# Nanobody side chains at the surface of a Cryobacterium cyclase

Target, a Cryobacterium cyclase or possibly one domain of it: MFTLHIEHTVTDYDAWKRMFDADPLDRKGSGVSGYRVMRPTGDTAAVMVELDFGSREAGERMSVALAELWKGPAAEMTINPRATLTETVESGTP

Starting nanobody (VHH): QVQLQESGGGLVQPGGSLRLSCAASGFTFDDSAMSWVRQAPGEGREWVSGIILIGDWTDYADSVKGRFTIARDNVKNTLYLLMDSLKSDDTAVYYCAKHRRIRIHFRLEDFGSWGQGTQVTVSS

Predicted structure:
Amino acid sequence: MFTLHIEHTVTDYDAWKRMFDADPLDRKGSGVSGYRVMRPTGDTAAVMVELDFGSREAGERMSVALAELWKGPAAEMTINPRATLTETVESGTP
Amino acid sequence: QVQLQESGGGLVQPGGSLRLSCAASGFTFDDSAMSWVRQAPGEGREWVSGIILIGDWTDYADSVKGRFTIARDNVKNTLYLLMDSLKSDDTAVYYCAKHRRIRIHFRLEDFGSWGQGTQVTVSS
């Protein structure tokens, strides 16, 4: 499983969430099989998003598309956006 | 039900200006993406300009950059196209369109609802 880990600060969480929910990159059509929207418990302005993919190539295409989103429609909503593509090497239950 | 009504077209001389309006109802205006599209006689539809209303993100076709401005009024639920420095090849019926969903590229196949159009004629 491949997961794109995304993090940035948002200027207005509600405005950012409206753009996220509008799904401008078509998550399902882009091969996203699941996602998580998370906030650090001590930092209300930071947002972390994880997008899951069945292939490395789908994750790489999404990373490119996100860079375009951050240069365009989301440029005023996000501060210092970055994305890191990861492969799950182990998961389990304690 | 989505309803779109264009107005403000007319006859102008080259170099002139017009402001088109599109009154919108039947959807949440400020959560939408909308465009102006034009059709010259005997030709297909050409995308002119678009806006993603959530982030106020705008884009323009190369043929109109620097001359046309897309704008909105969220209180009146109205989309505008301010057209300056009009040329004869801007003559067309101008349509207001609502996208089915927000996408970062404005493509004709993504438009779900259209107005009836307003005629703009630029002639000497």

The site spanned two partly helical stretches of the target, A15 to D26 and E68 to M77, mixing charged and nonpolar side chains. In the starting model, the nanobody's CDR1 loop met target R18, while CDR2 and CDR3 each reached both stretches.

All structures here were predicted, and every statement about binding was computed from them rather than measured. Numbering is sequential along each chain and follows no antibody scheme. Each swap was made in the binder, on the best sequence so far, called the working design.

## The loops around target R18 to D26

The first design, I54L+R103N, was predicted to bind far more weakly than the start. Binder I54 in CDR2 had rested against target R18 and M19, while R103 in CDR3 had formed a salt bridge with target D26 and a hydrogen bond to the backbone of D23. The variant had no reliable pose, so either altered branching or lost charge could have been responsible.

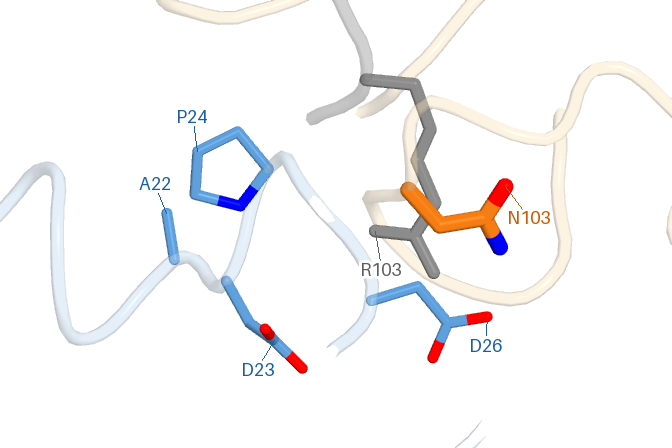
R103N beside target D23 and D26, with the old side chain gray, the new one orange and target residues blue. In every panel, a dashed line is a polar contact in that particular model; a bond that most other predictions lack is treated as absent in the text.

D31N+G55L was computed to be unfavorable. Binder D31 had paired with the positive charge of target R18, and G55 had grazed target M77. No dependable complex emerged, but neutral asparagine cannot keep a salt bridge, and leucine needs much more room than glycine.

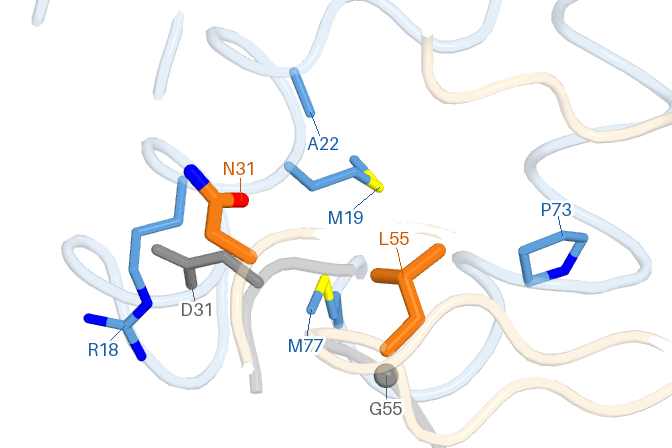
D31N and G55L with target R18, M19 and M77.

With D31Y+I102M, predicted binding was much weaker. Tyrosine removed the charge facing target R18, and methionine replaced a branched CDR3 side chain that had leaned on target A22. The new contacts could not be established.

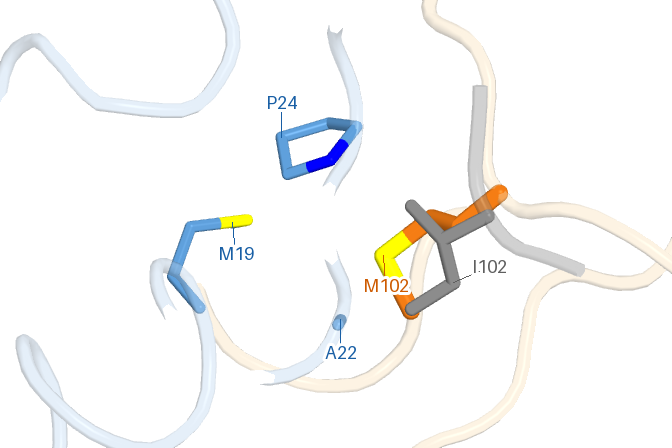
I102M laid onto the earlier pose, near target M19, A22 and P24.

D31E+I102L was computed to be strongly unfavorable. These swaps preserved the charge that had faced target R18 and the hydrophobicity beside A22, yet the binder's placement became uncertain. Side-chain length or shape probably mattered at one or both positions.

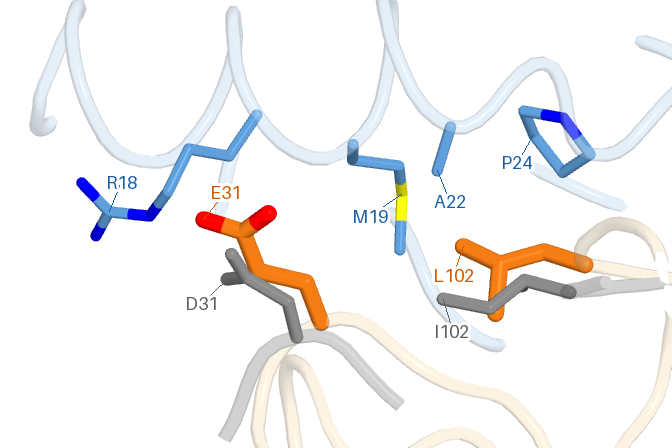
D31E and I102L with target R18, M19 and A22.

The design carrying I102L+R103V was predicted to bind far more weakly. Valine could not reproduce arginine's salt bridge to target D26, and leucine again reshaped the side chain beside target A22. Without a trustworthy pose or a test of I102L alone, the effects could not be separated.

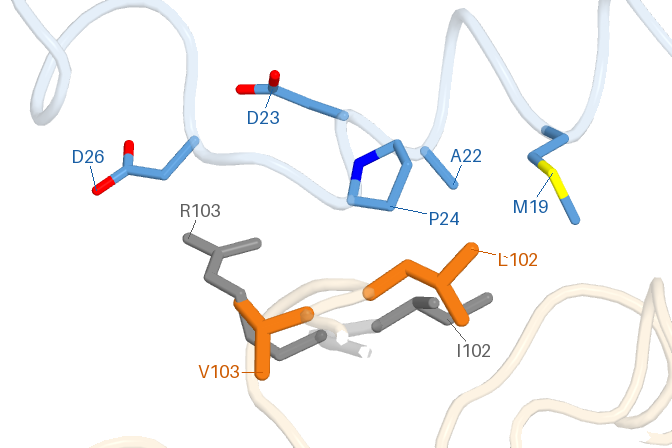
I102L and R103V with target A22, D23 and D26.

## CDR2 and CDR3 around target P73

I52T+I54Q was computed to be highly unfavorable. These CDR2 isoleucines had covered target P73 and the R18 and M19 pair, respectively. The variant was not placed convincingly, perhaps because polar side chains pay to shed water and gain little against proline or methionine.

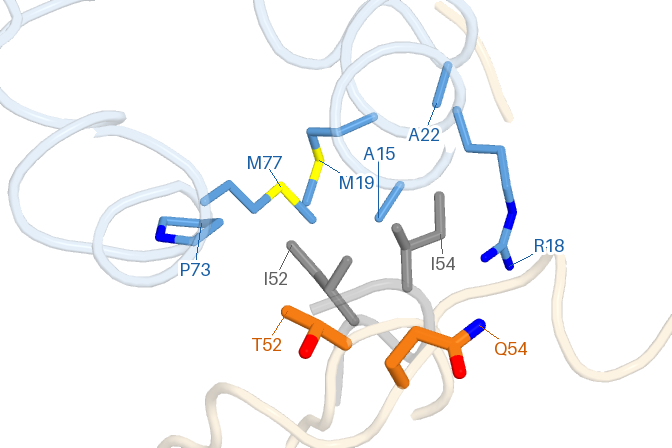
I52T and I54Q superimposed on the earlier pose, with target R18, M19 and P73.

For I54W+I104L, the prediction was weaker binding. Binder W54 touched target M19, A22 and M77 but gave up isoleucine's contact with R18, and binder D30 lost its backbone hydrogen bond to that arginine. In CDR3, L104 kept the contacts with target L25, E68 and P73, adding L69 and a backbone hydrogen bond with P24. The losses around target R18 may have outweighed these additions.

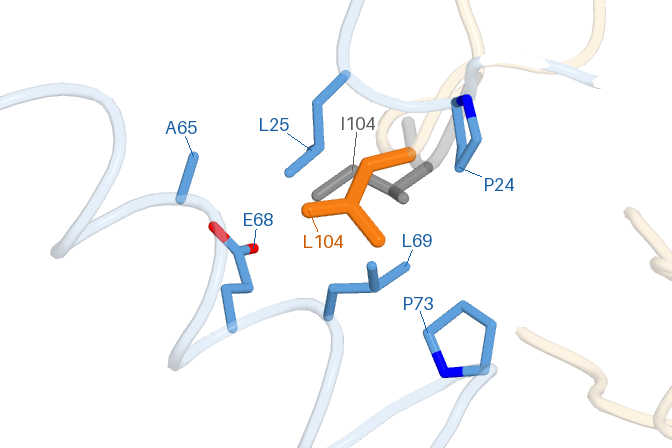
I104L among target P24, L25, E68, L69 and P73.

W57Y+I104V was predicted to bind more tightly and replaced the start as the working design. In CDR2, Y57 lay against target G72 and P73, as tryptophan had. Binder V104 met target L69 and P73, where isoleucine had met L25, E68 and P73, and binder R103 stopped packing against target D26. Smaller side chains may have fitted better around the proline, though neither swap could be credited individually.

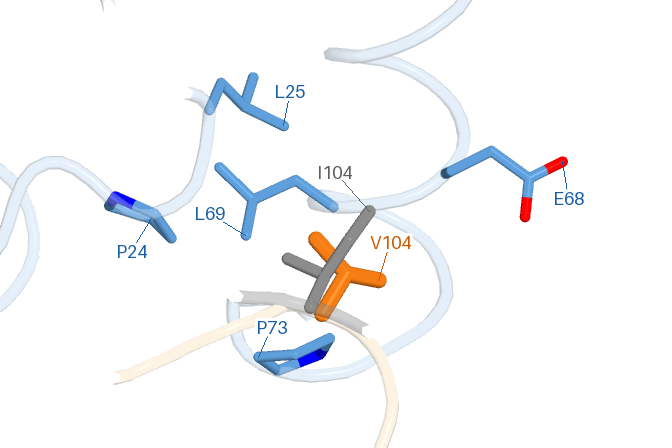
I104V with target L25, E68, L69 and P73.

Adding G55A+H99Y was computed to be strongly favorable, and both swaps joined the working design. Binder G55 had brushed target E76 and M77, and A55 was just as lightly engaged with target P73 and M77. Neither residue at CDR3 position 99 touched the target consistently. Elsewhere, binder I52 and I102 both gained contact with target M19. The benefit may therefore have been indirect: alanine restricts backbone motion, and tyrosine could have supported the loop's shape.

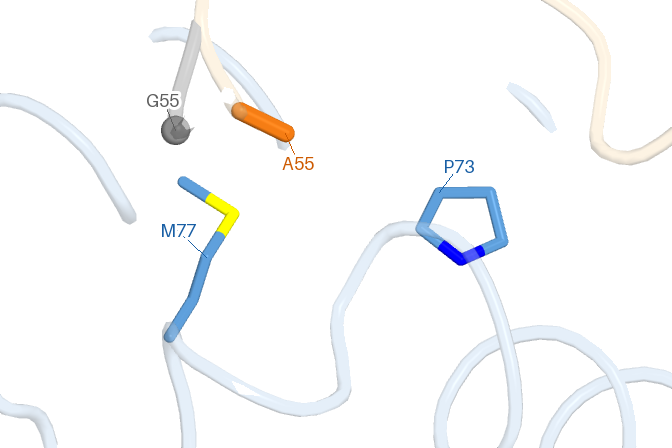
G55A next to target P73 and M77.

## Polar contacts and the neighboring CDR2 patch

Against this new working design, I54W+H105Y was predicted to bind much more weakly. Binder I54 had sat against target R18 and M19, and H105 in CDR3 had hydrogen-bonded to target E68. No credible pose resulted. Both designs containing W54 had lost ground, which suggested excess bulk there, although each carried a second swap.

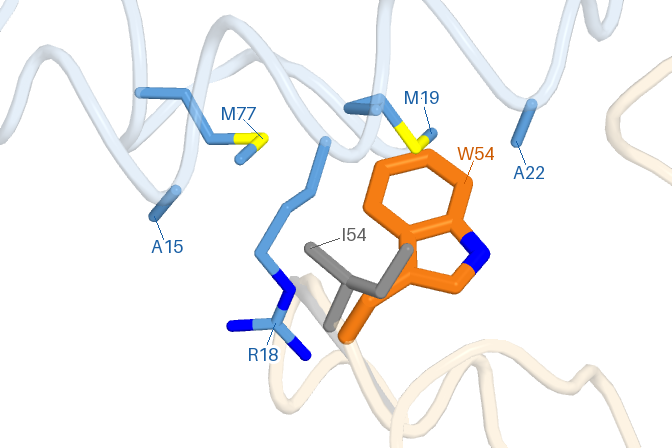
I54W laid onto the earlier pose, with target R18, M19, A22 and M77.

D31N+R101T came out as highly unfavorable in the computation. Binder R101 in CDR3 had made no lasting target contact, whereas D31 had formed a salt bridge with target R18. Losing that pair was the simpler explanation, but the complex was poorly defined, and R101 might have helped shape its loop.

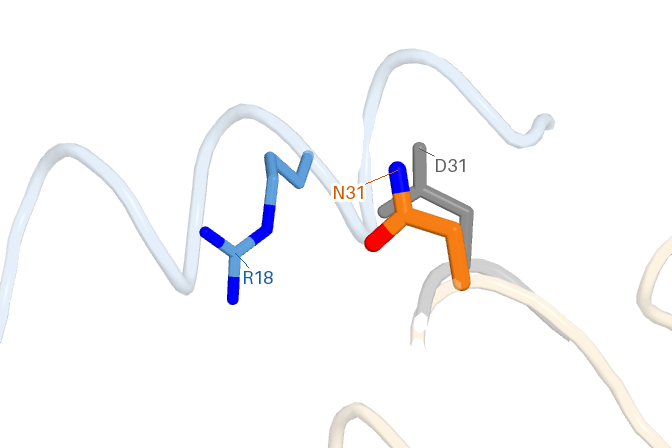
D31N and target R18.

Far weaker binding was predicted for D30F+I52T. In the working design, binder D30 held target R18 through both a backbone hydrogen bond and a salt bridge, while I52 spanned target M19 and P73. Phenylalanine lacks the charge and threonine offers less nonpolar surface, so either might explain why the variant found no convincing position.

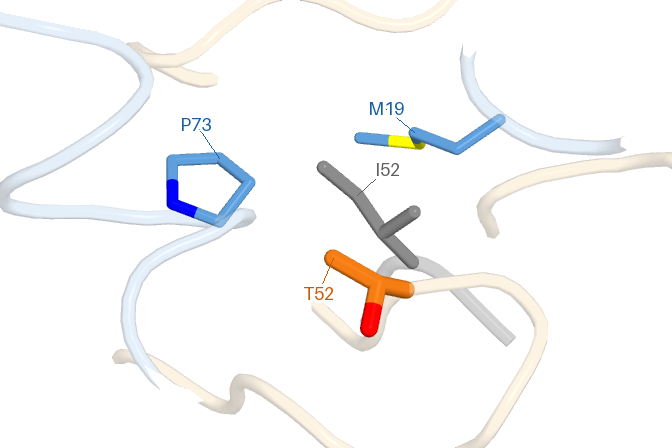
I52T overlaid on the earlier pose, with target M19 and P73.

I52W+A55D was computed to be very unfavorable. The binder's fit could not be modelled reliably. Tryptophan may have been too large for isoleucine's place against target M19 and P73, while aspartate brought a charge to where alanine had skimmed nonpolar target P73 and M77.

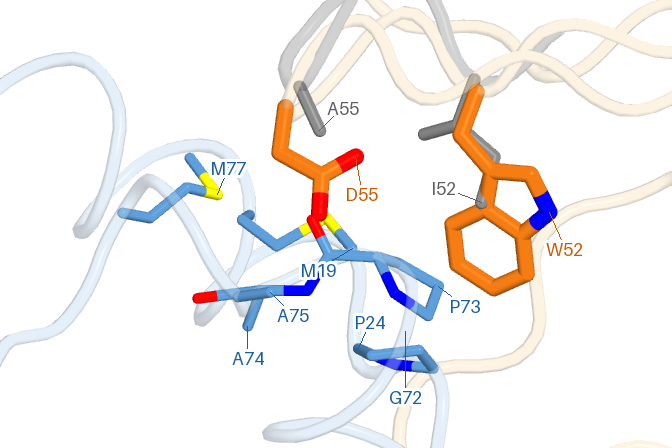
I52W and A55D laid onto the earlier pose, near target M19, P73 and M77.

## Binder positions facing target R18 and D26

The CDR1 pair D30S+D31N was predicted to bind far more weakly. Both salt bridges to target R18 disappeared: binder S30 made no persistent contact, and N31 offered a hydrogen bond instead. Binder V104 also lost a contact with target E68 that was present in the working design. Neutral polar groups appeared to be poor substitutes for the acids.

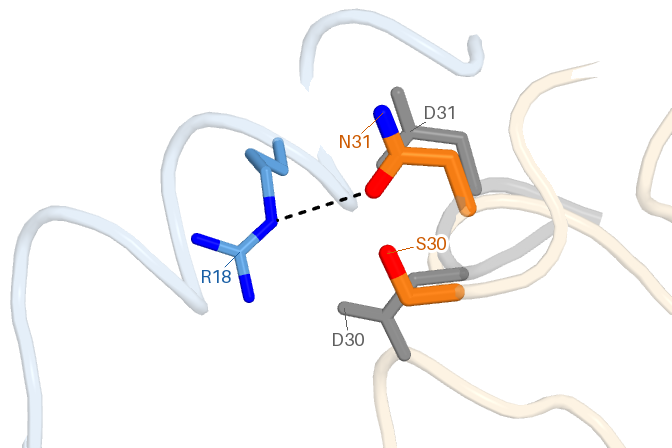
D30S and D31N with target R18.

For I54P+R103K, the computed effect was strongly unfavorable. Binder R103 by now only grazed target D23, P24 and D26, and lysine kept its charge. Proline, which constrains the backbone and replaced the isoleucine against target R18 and M19, seemed the likelier cause, but no reliable structure was available to support this.

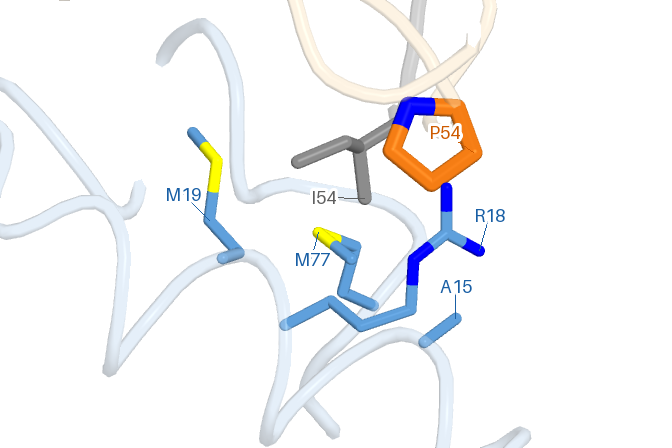
I54P superimposed on the earlier pose, with target R18 and M19.

D30K+R103G was predicted to bind much more weakly. Binder K30 kept neither of aspartate's interactions with target R18, plausibly because like charges repel. Of arginine's light contacts, binder G103 retained only the one with target P24, and its flexibility may also have loosened CDR3.

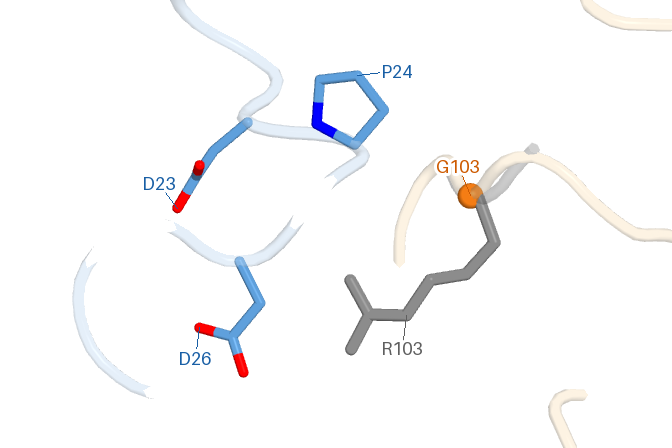
R103G near target D23, P24 and D26.

## The interface as a whole

The best design was W57Y+I104V+G55A+H99Y. It was predicted to bind far more tightly than the start, with moderate confidence in the modelled interface.

Its sequence: QVQLQESGGGLVQPGGSLRLSCAASGFTFDDSAMSWVRQAPGEGREWVSGIILIADYTDYADSVKGRFTIARDNVKNTLYLLMDSLKSDDTAVYYCAKYRRIRVHFRLEDFGSWGQGTQVTVSS

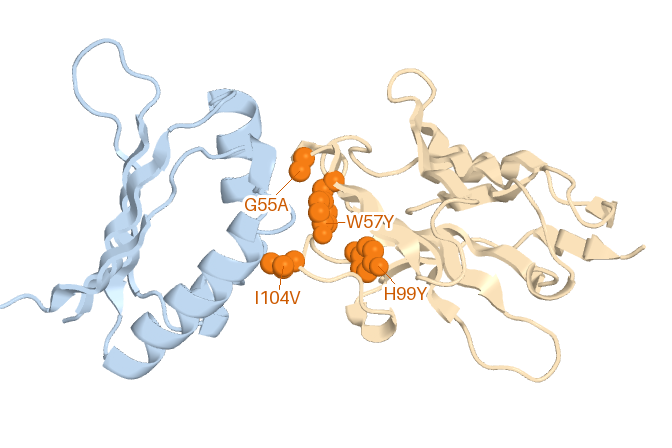
The final complex, with the target pale blue, the binder pale orange and side chains that differ from the start as orange spheres.

The predictions favored a binder that met target R18 with aspartates at positions 30 and 31, and covered target M19 with isoleucines at 52, 54 and 102. Around target P73, they favored aromatic Y57 together with compact V104, with binder H105 hydrogen-bonding to target E68 nearby. Binder A55 and Y99 were favored as a pair despite little direct contact.

Because swaps always came in pairs, the cautions for individual binder positions remained inferences. The predictions argued against neutralizing or reversing the CDR1 charges, putting polar or very large residues at 52 or 54, and adding a bulky or charged side chain at 55. Every design that replaced I54, I102 or R103 was also computed to be unfavorable, even when the replacement was chemically similar, suggesting that this surface called for a match in shape as well as in charge and hydrophobicity.